# A Nanobody at the Active Site of SixA

A histidine in an Arg-His-Gly motif marks this site. It is the catalytic residue of the target, the phosphohistidine phosphatase SixA, here from Methylococcaceae.

Target sequence: MAKTLMLLRHGKSDWEVDADDFNRPLKKRGKKAAVRIGQWMRKQKLKPGLIVTSPAVRAQTTAERASEALGFAGAEIIRDQRLYEAELADFKAVLSDCPADIGRILLVGHNPGLETLLHYLVAGIEMPDDGKLLATATLAVLTMPSDWTELNEHCAKLVSITRASSLS

Starting nanobody: QVQLQESGGGLVQAGGSLRLSCAVSGITISTYHMYWYRQAPGKQRELVAIIRRRGYTFYADSAKGRFTISRDNTKNTVYLQMDNLKPEDTAVYYCNAQSESGRYWGQGTQVTVSS

Residues are numbered sequentially along each chain, not by an antibody scheme. These effects are computational: modelling, not experiment, supplied every structure and decided every outcome.

At the start, the binder's CDR3 reached that histidine, target His10, and the nearby Arg9 and Arg58. CDR2 faced the target loop from Glu85 to Glu87, while framework residues lay against target His119 and Met127. Each mutant was compared with its parent, the best design up to that point.

## CDR2 beside the acidic loop

Lysine in place of the binder's Arg53 rendered it neither more nor less potent in predicted binding. The arginine had formed a salt bridge with target Glu85, whereas lysine held no lasting contact despite its charge. That bridge apparently contributed little, and the parent was kept.

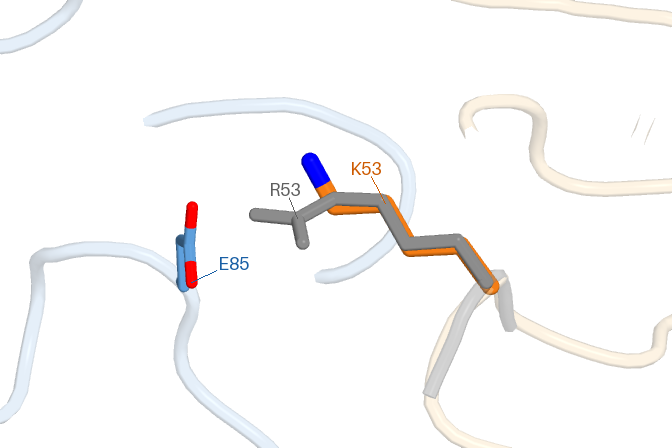
Lysine in place of Arg53 near target Glu85, with the old side chain gray, the new one orange and target residues blue. In every panel, a dashed line is a polar contact in that particular model; only those that persist from model to model count as bonds in the text.

When threonine was introduced in place of the binder's Arg54, the modelled complex was about as tight as before. This arginine had also paired with target Glu85, and the short, neutral threonine found no regular partner. Either arginine thus seemed dispensable alone, perhaps because the other remained. The parent stood.

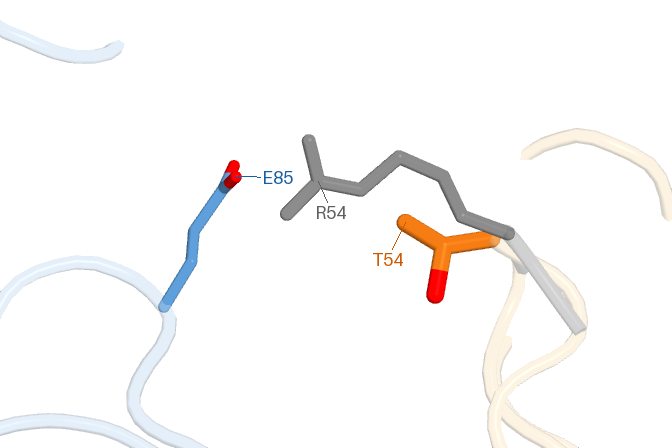
Threonine in place of Arg54, shown with target Glu85.

## CDR1 against Pro112

With valine in place of the binder's Tyr35, binding was predicted to weaken. The tyrosine had only grazed target Pro112 and Glu115, and the mutant could not be placed reliably on the target. Such light contacts do not explain the loss, though the ring may have supported neighbouring binder side chains. Tyr35 stayed.

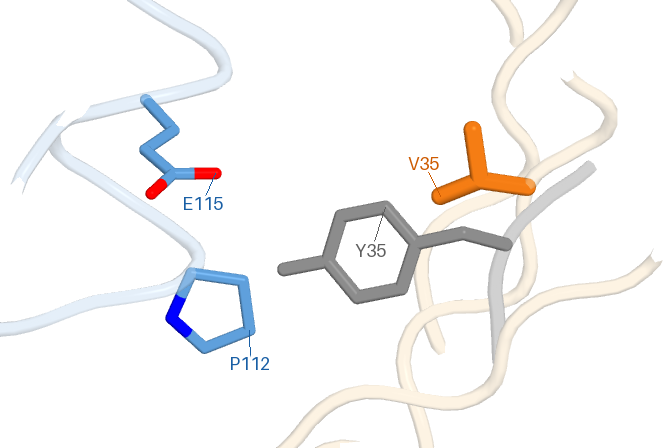
Valine in place of Tyr35, shown with target Pro112 and Glu115.

The binder bearing serine in place of His33 was predicted to engage the target far more tightly than the parent did. Both residues packed against target Pro112, so the differences lay elsewhere. Binder Tyr37 gained a hydrogen bond to target His119, and binder Ile50 settled against Thr116 and His119. CDR2 gave up some contacts with target Glu85, Glu87 and Leu88. The smaller side chain probably let the binder sit better along the helix carrying Thr116 and His119. This mutant became the parent.

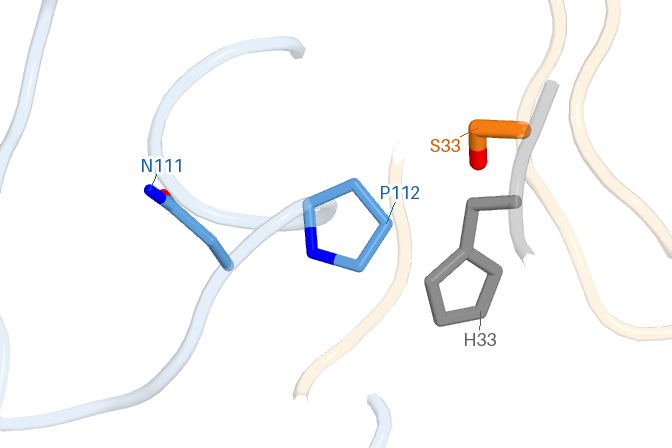
Serine in place of His33, shown with target Asn111 and Pro112.

## CDR2 and CDR3, from Glu87 to His10

Serine in place of the binder's Arg52 was computed to be a strongly affinity-reducing mutation. The arginine had formed a salt bridge with target Glu87 and hydrogen bonds to Thr116 and the backbone of Ala86 and Pro112. Serine managed only a hydrogen bond to Glu87. Other CDR2 residues picked up contacts, but binder Tyr37 lost target His119 and binder Arg45 lost target Met127. The arginine, which was retained, seemed to steady the whole interface.

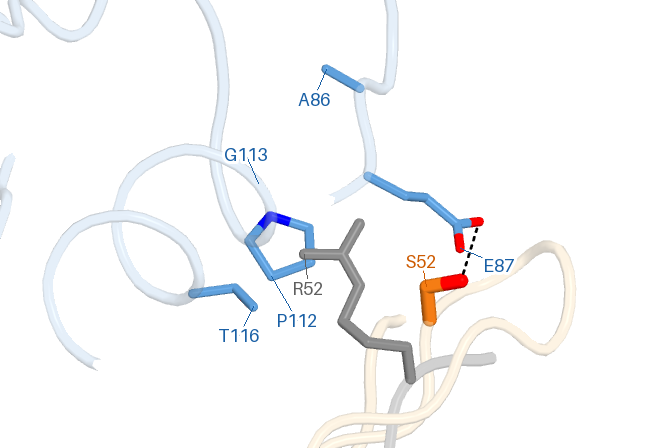
Serine in place of Arg52, shown with target Ala86, Glu87, Pro112, Gly113 and Thr116.

Leucine in place of the binder's Glu100 rendered it far less potent in predicted binding. In this parent the glutamate hydrogen-bonded to target His10, and with leucine no dependable complex emerged. A pocket built to receive phosphate is likely a poor home for a hydrocarbon side chain. The mutation was dropped.

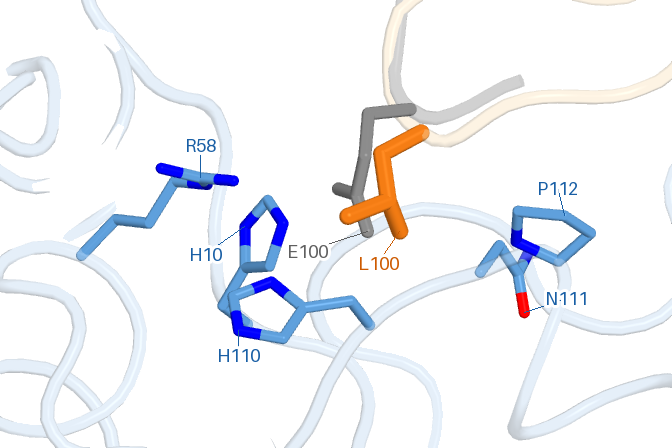
Leucine in place of Glu100, laid onto the parent's pose, with target His10, Arg58, His110, Asn111 and Pro112.

When tyrosine was introduced in place of the binder's Arg52, the complex was predicted to be much weaker. The arginine's links to target Ala86, Glu87, Pro112 and Thr116 gave way to an uncertain binding arrangement. Taken with the serine mutant, this suggested that bulk was not enough, and that the position needed a long, positive side chain able to donate several hydrogen bonds. Arg52 stayed.

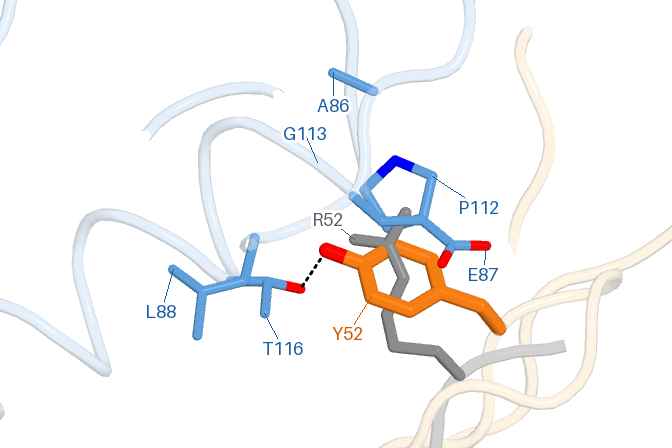
Tyrosine in place of Arg52, shown with target Ala86, Glu87, Leu88, Pro112, Gly113 and Thr116.

With asparagine in place of the binder's Tyr56, binding was expected to weaken. The ring had rested on target Leu88 and Thr116, whereas asparagine turned to Glu87, packing and hydrogen-bonding there. Binder Arg52 and Arg54 added contacts with the acidic loop, but Arg52 lost its hydrogen bonds to target Pro112 and Thr116, and binder Ile50 left His119. The new polar contacts apparently did not repay the lost hold on the helix, and the parent was kept.

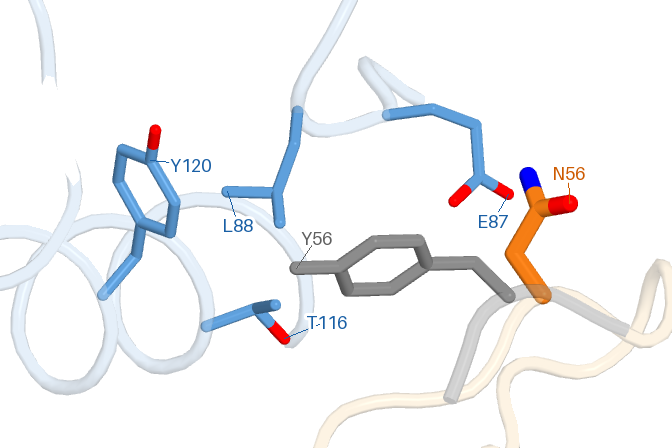
Asparagine in place of Tyr56, shown with target Glu87, Leu88, Thr116 and Tyr120.

The binder bearing phenylalanine in place of Glu100 was modelled as engaging the target far less tightly than the parent did. A phenyl ring cannot reproduce the glutamate's hydrogen bond to target His10, and the mutant's position on the target was unresolved. As with leucine, a nonpolar group seemed ill suited to this charged pocket. It was set aside.

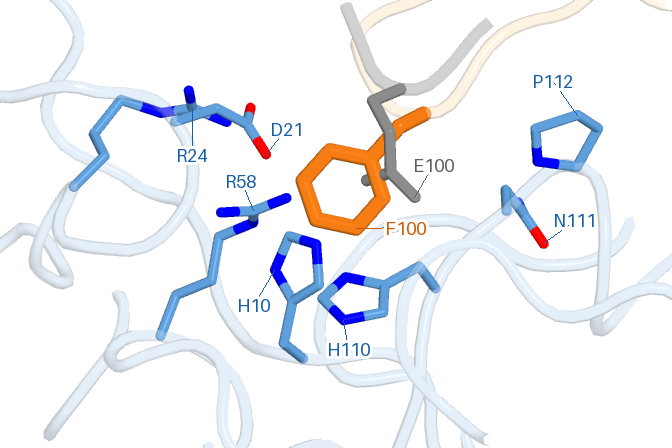
Phenylalanine in place of Glu100, laid onto the parent's pose, with target His10, Asp21, Arg24, Arg58, His110, Asn111 and Pro112.

Aspartate in place of the binder's Glu100 was predicted to be an affinity-enhancing mutation. It kept the hydrogen bond to target His10, formed salt bridges with Arg9 and Arg58, and hydrogen-bonded to His110. Backbone hydrogen bonds also tied it to target Arg9 and Asn111, while binder Arg52 lost its bond to the Pro112 backbone. One methylene shorter, the side chain probably placed its carboxylate much as a phosphate would sit and brought the loop closer. This mutant became the parent.

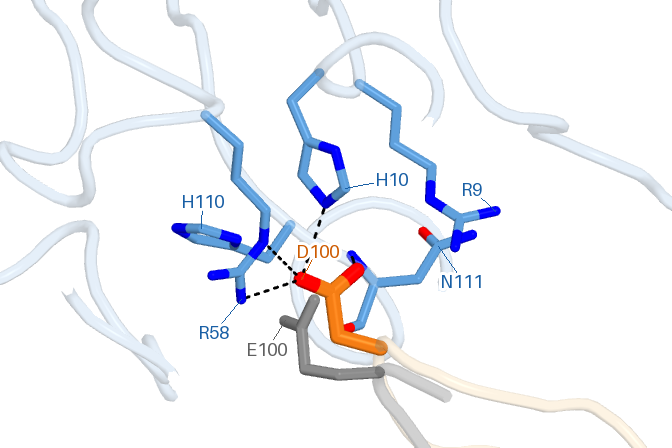
Aspartate in place of Glu100, shown with target Arg9, His10, Arg58, His110 and Asn111.

## Around Pro112 and Glu115

Tyrosine in place of the binder's Ser33 rendered it far less potent in the prediction. Tyrosine kept serine's contact with target Pro112, added packing on Thr116 and hydrogen-bonded to Glu87, and binder Gln98 gained a bond to Asn111. However, binder Ile50 lost target Thr116, and binder Arg52 lost Ala86 and Pro112. The ring appeared to make its contacts by displacing its neighbours, so Ser33 remained.

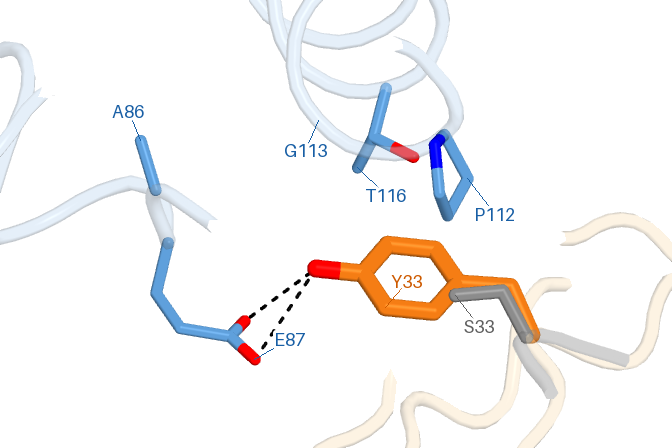
Tyrosine in place of Ser33, shown with target Ala86, Glu87, Pro112, Gly113 and Thr116.

When leucine was introduced in place of the binder's Gln98, the computed complex was tighter. Glutamine had packed on target Asn111 and Pro112 and hydrogen-bonded to Glu115. Leucine gave up the bond and packed against all three. Covering this patch with a compact nonpolar group was probably worth more than a hydrogen bond that water could also supply. The mutation was carried forward.

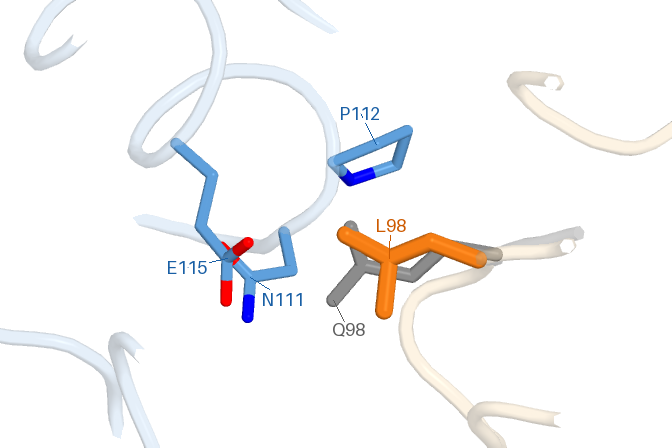
Leucine in place of Gln98, shown with target Asn111, Pro112 and Glu115.

With leucine in place of the binder's Arg103, binding was predicted to weaken greatly. The arginine had formed a salt bridge with target Glu115 and a hydrogen bond to the backbone of Gly131. Leucine can make neither, and no convincing complex was obtained. Arg103, which was kept, may have been especially valuable once position 98 no longer offered Glu115 a polar partner.

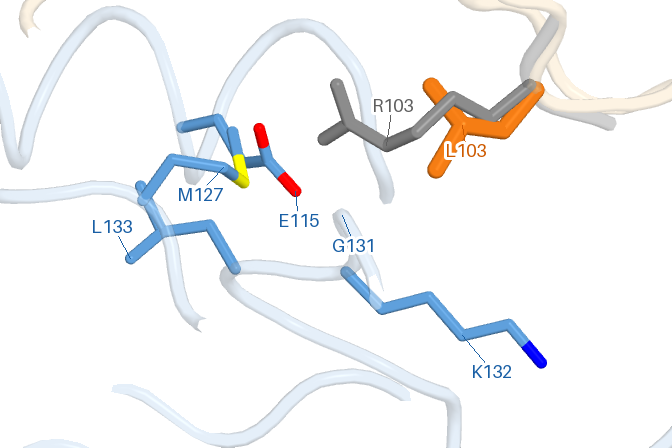
Leucine in place of Arg103, laid onto the parent's pose, with target Glu115, Met127, Gly131, Lys132 and Leu133.

## Along the helix from Pro112 to Tyr120

The binder bearing serine in place of Phe58 was expected to engage the target far less tightly than the parent did. The ring had packed against target His119, Tyr120 and Glu153, whereas serine made no consistent contact. Binder Asp61 no longer lay near the like-charged Glu153, but any relief seemed small beside the loss of aromatic packing. Phe58 stayed.

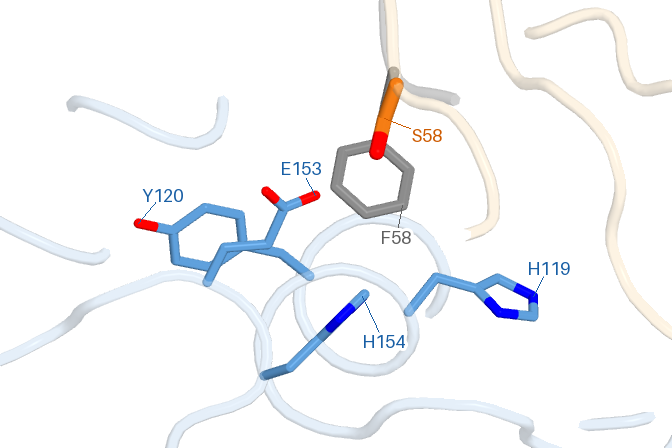
Serine in place of Phe58, shown with target His119, Tyr120, Glu153 and His154.

Arginine in place of the binder's Leu98 was modelled as a strongly affinity-reducing mutation. Leucine had fitted against target Asn111, Pro112 and Glu115, and the mutant had no well-defined placement. Although Glu115 might seem to invite a positive charge, binder Arg103 already paired with it. Arginine was perhaps too long and too highly charged for a space that accepted glutamine and preferred leucine. The parent was retained.

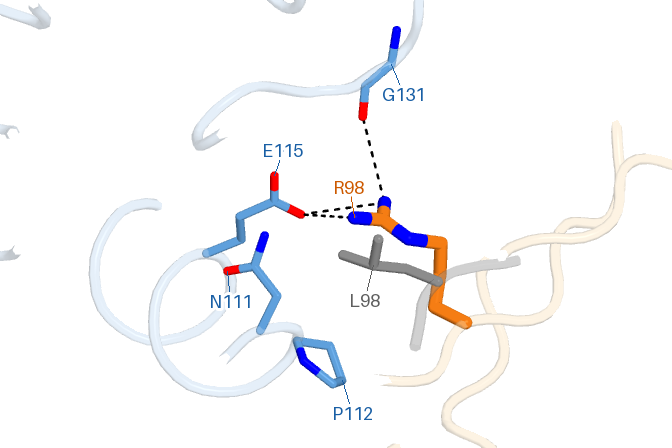
Arginine in place of Leu98, shown with target Asn111, Pro112, Glu115 and Gly131.

Arginine in place of the binder's Tyr56 rendered it less potent in predicted binding. Where tyrosine had covered target Leu88 and Thr116, arginine merely brushed Leu88. Binder Phe58 shifted onto those two residues and left His119 and Glu153, and binder Arg54 lost its packing on Glu87. Together with the asparagine mutant, this pointed to a need for a broad, largely nonpolar surface here. Tyr56 remained.

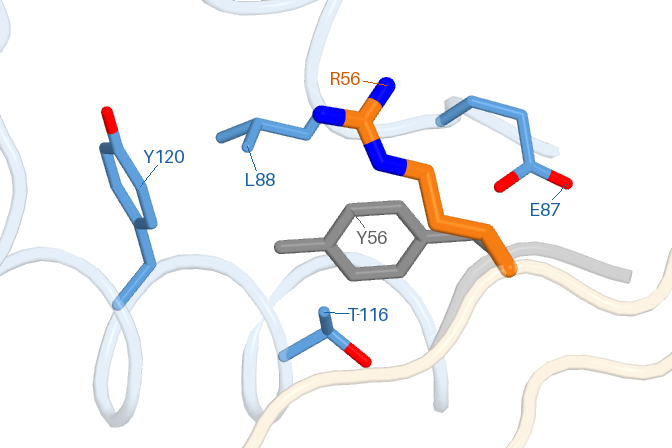
Arginine in place of Tyr56, shown with target Glu87, Leu88, Thr116 and Tyr120.

When leucine was introduced in place of the binder's Ser33, the complex was predicted to be much weaker. Leucine still touched target Pro112, but binder Arg52 lost its packing on Pro112 and Thr116, and binder Gln44 lost a hydrogen bond to Asp129. Histidine, tyrosine and leucine had all fared worse than serine, suggesting that size mattered more than chemistry here. Ser33 was kept.

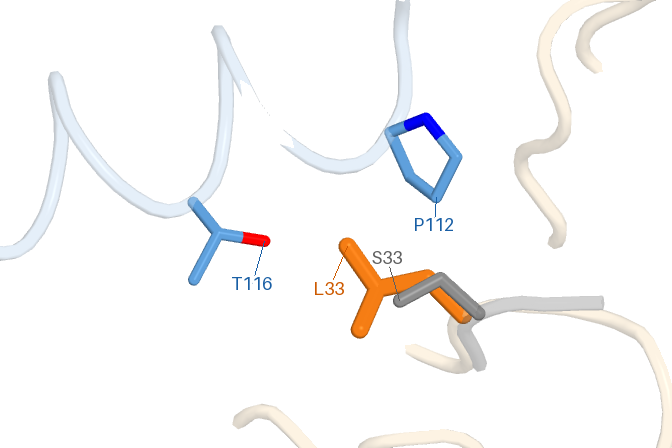
Leucine in place of Ser33, shown with target Pro112 and Thr116.

## The whole interface

The best design carried serine in place of His33, leucine in place of Gln98 and aspartate in place of Glu100. It was predicted to bind far better than the starting nanobody, with a confidently modelled interface.

Final nanobody: QVQLQESGGGLVQAGGSLRLSCAVSGITISTYSMYWYRQAPGKQRELVAIIRRRGYTFYADSAKGRFTISRDNTKNTVYLQMDNLKPEDTAVYYCNALSDSGRYWGQGTQVTVSS

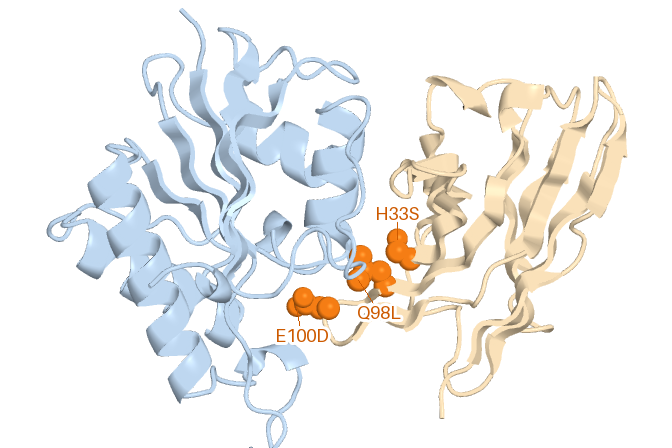
The final complex, with the target pale blue, the binder pale orange and the side chains that differ from the start as orange spheres.

## What SixA asks of a binder

The predictions favored a short acid at binder position 100, set among target Arg9, His10, Arg58 and His110. Around target Pro112 they favored a small residue at binder position 33 and a compact nonpolar one at 98. Arginines were preferred at 52 and 103, where each joined a target glutamate to nearby backbone. The aromatic rings at binder positions 56 and 58 covered target Leu88, Thr116, His119 and Tyr120, and Tyr35 was worth keeping despite its light contact. Binder Tyr37, Arg45 and Trp105 held target Met127, but were never varied.

Binder positions 53 and 54 each tolerated the one substitution tried. The predictions argued against nonpolar groups in the phosphate pocket, bulk at 33, arginine at 98, polar replacements for the rings at 56 and 58, and removal of Arg52 or Arg103.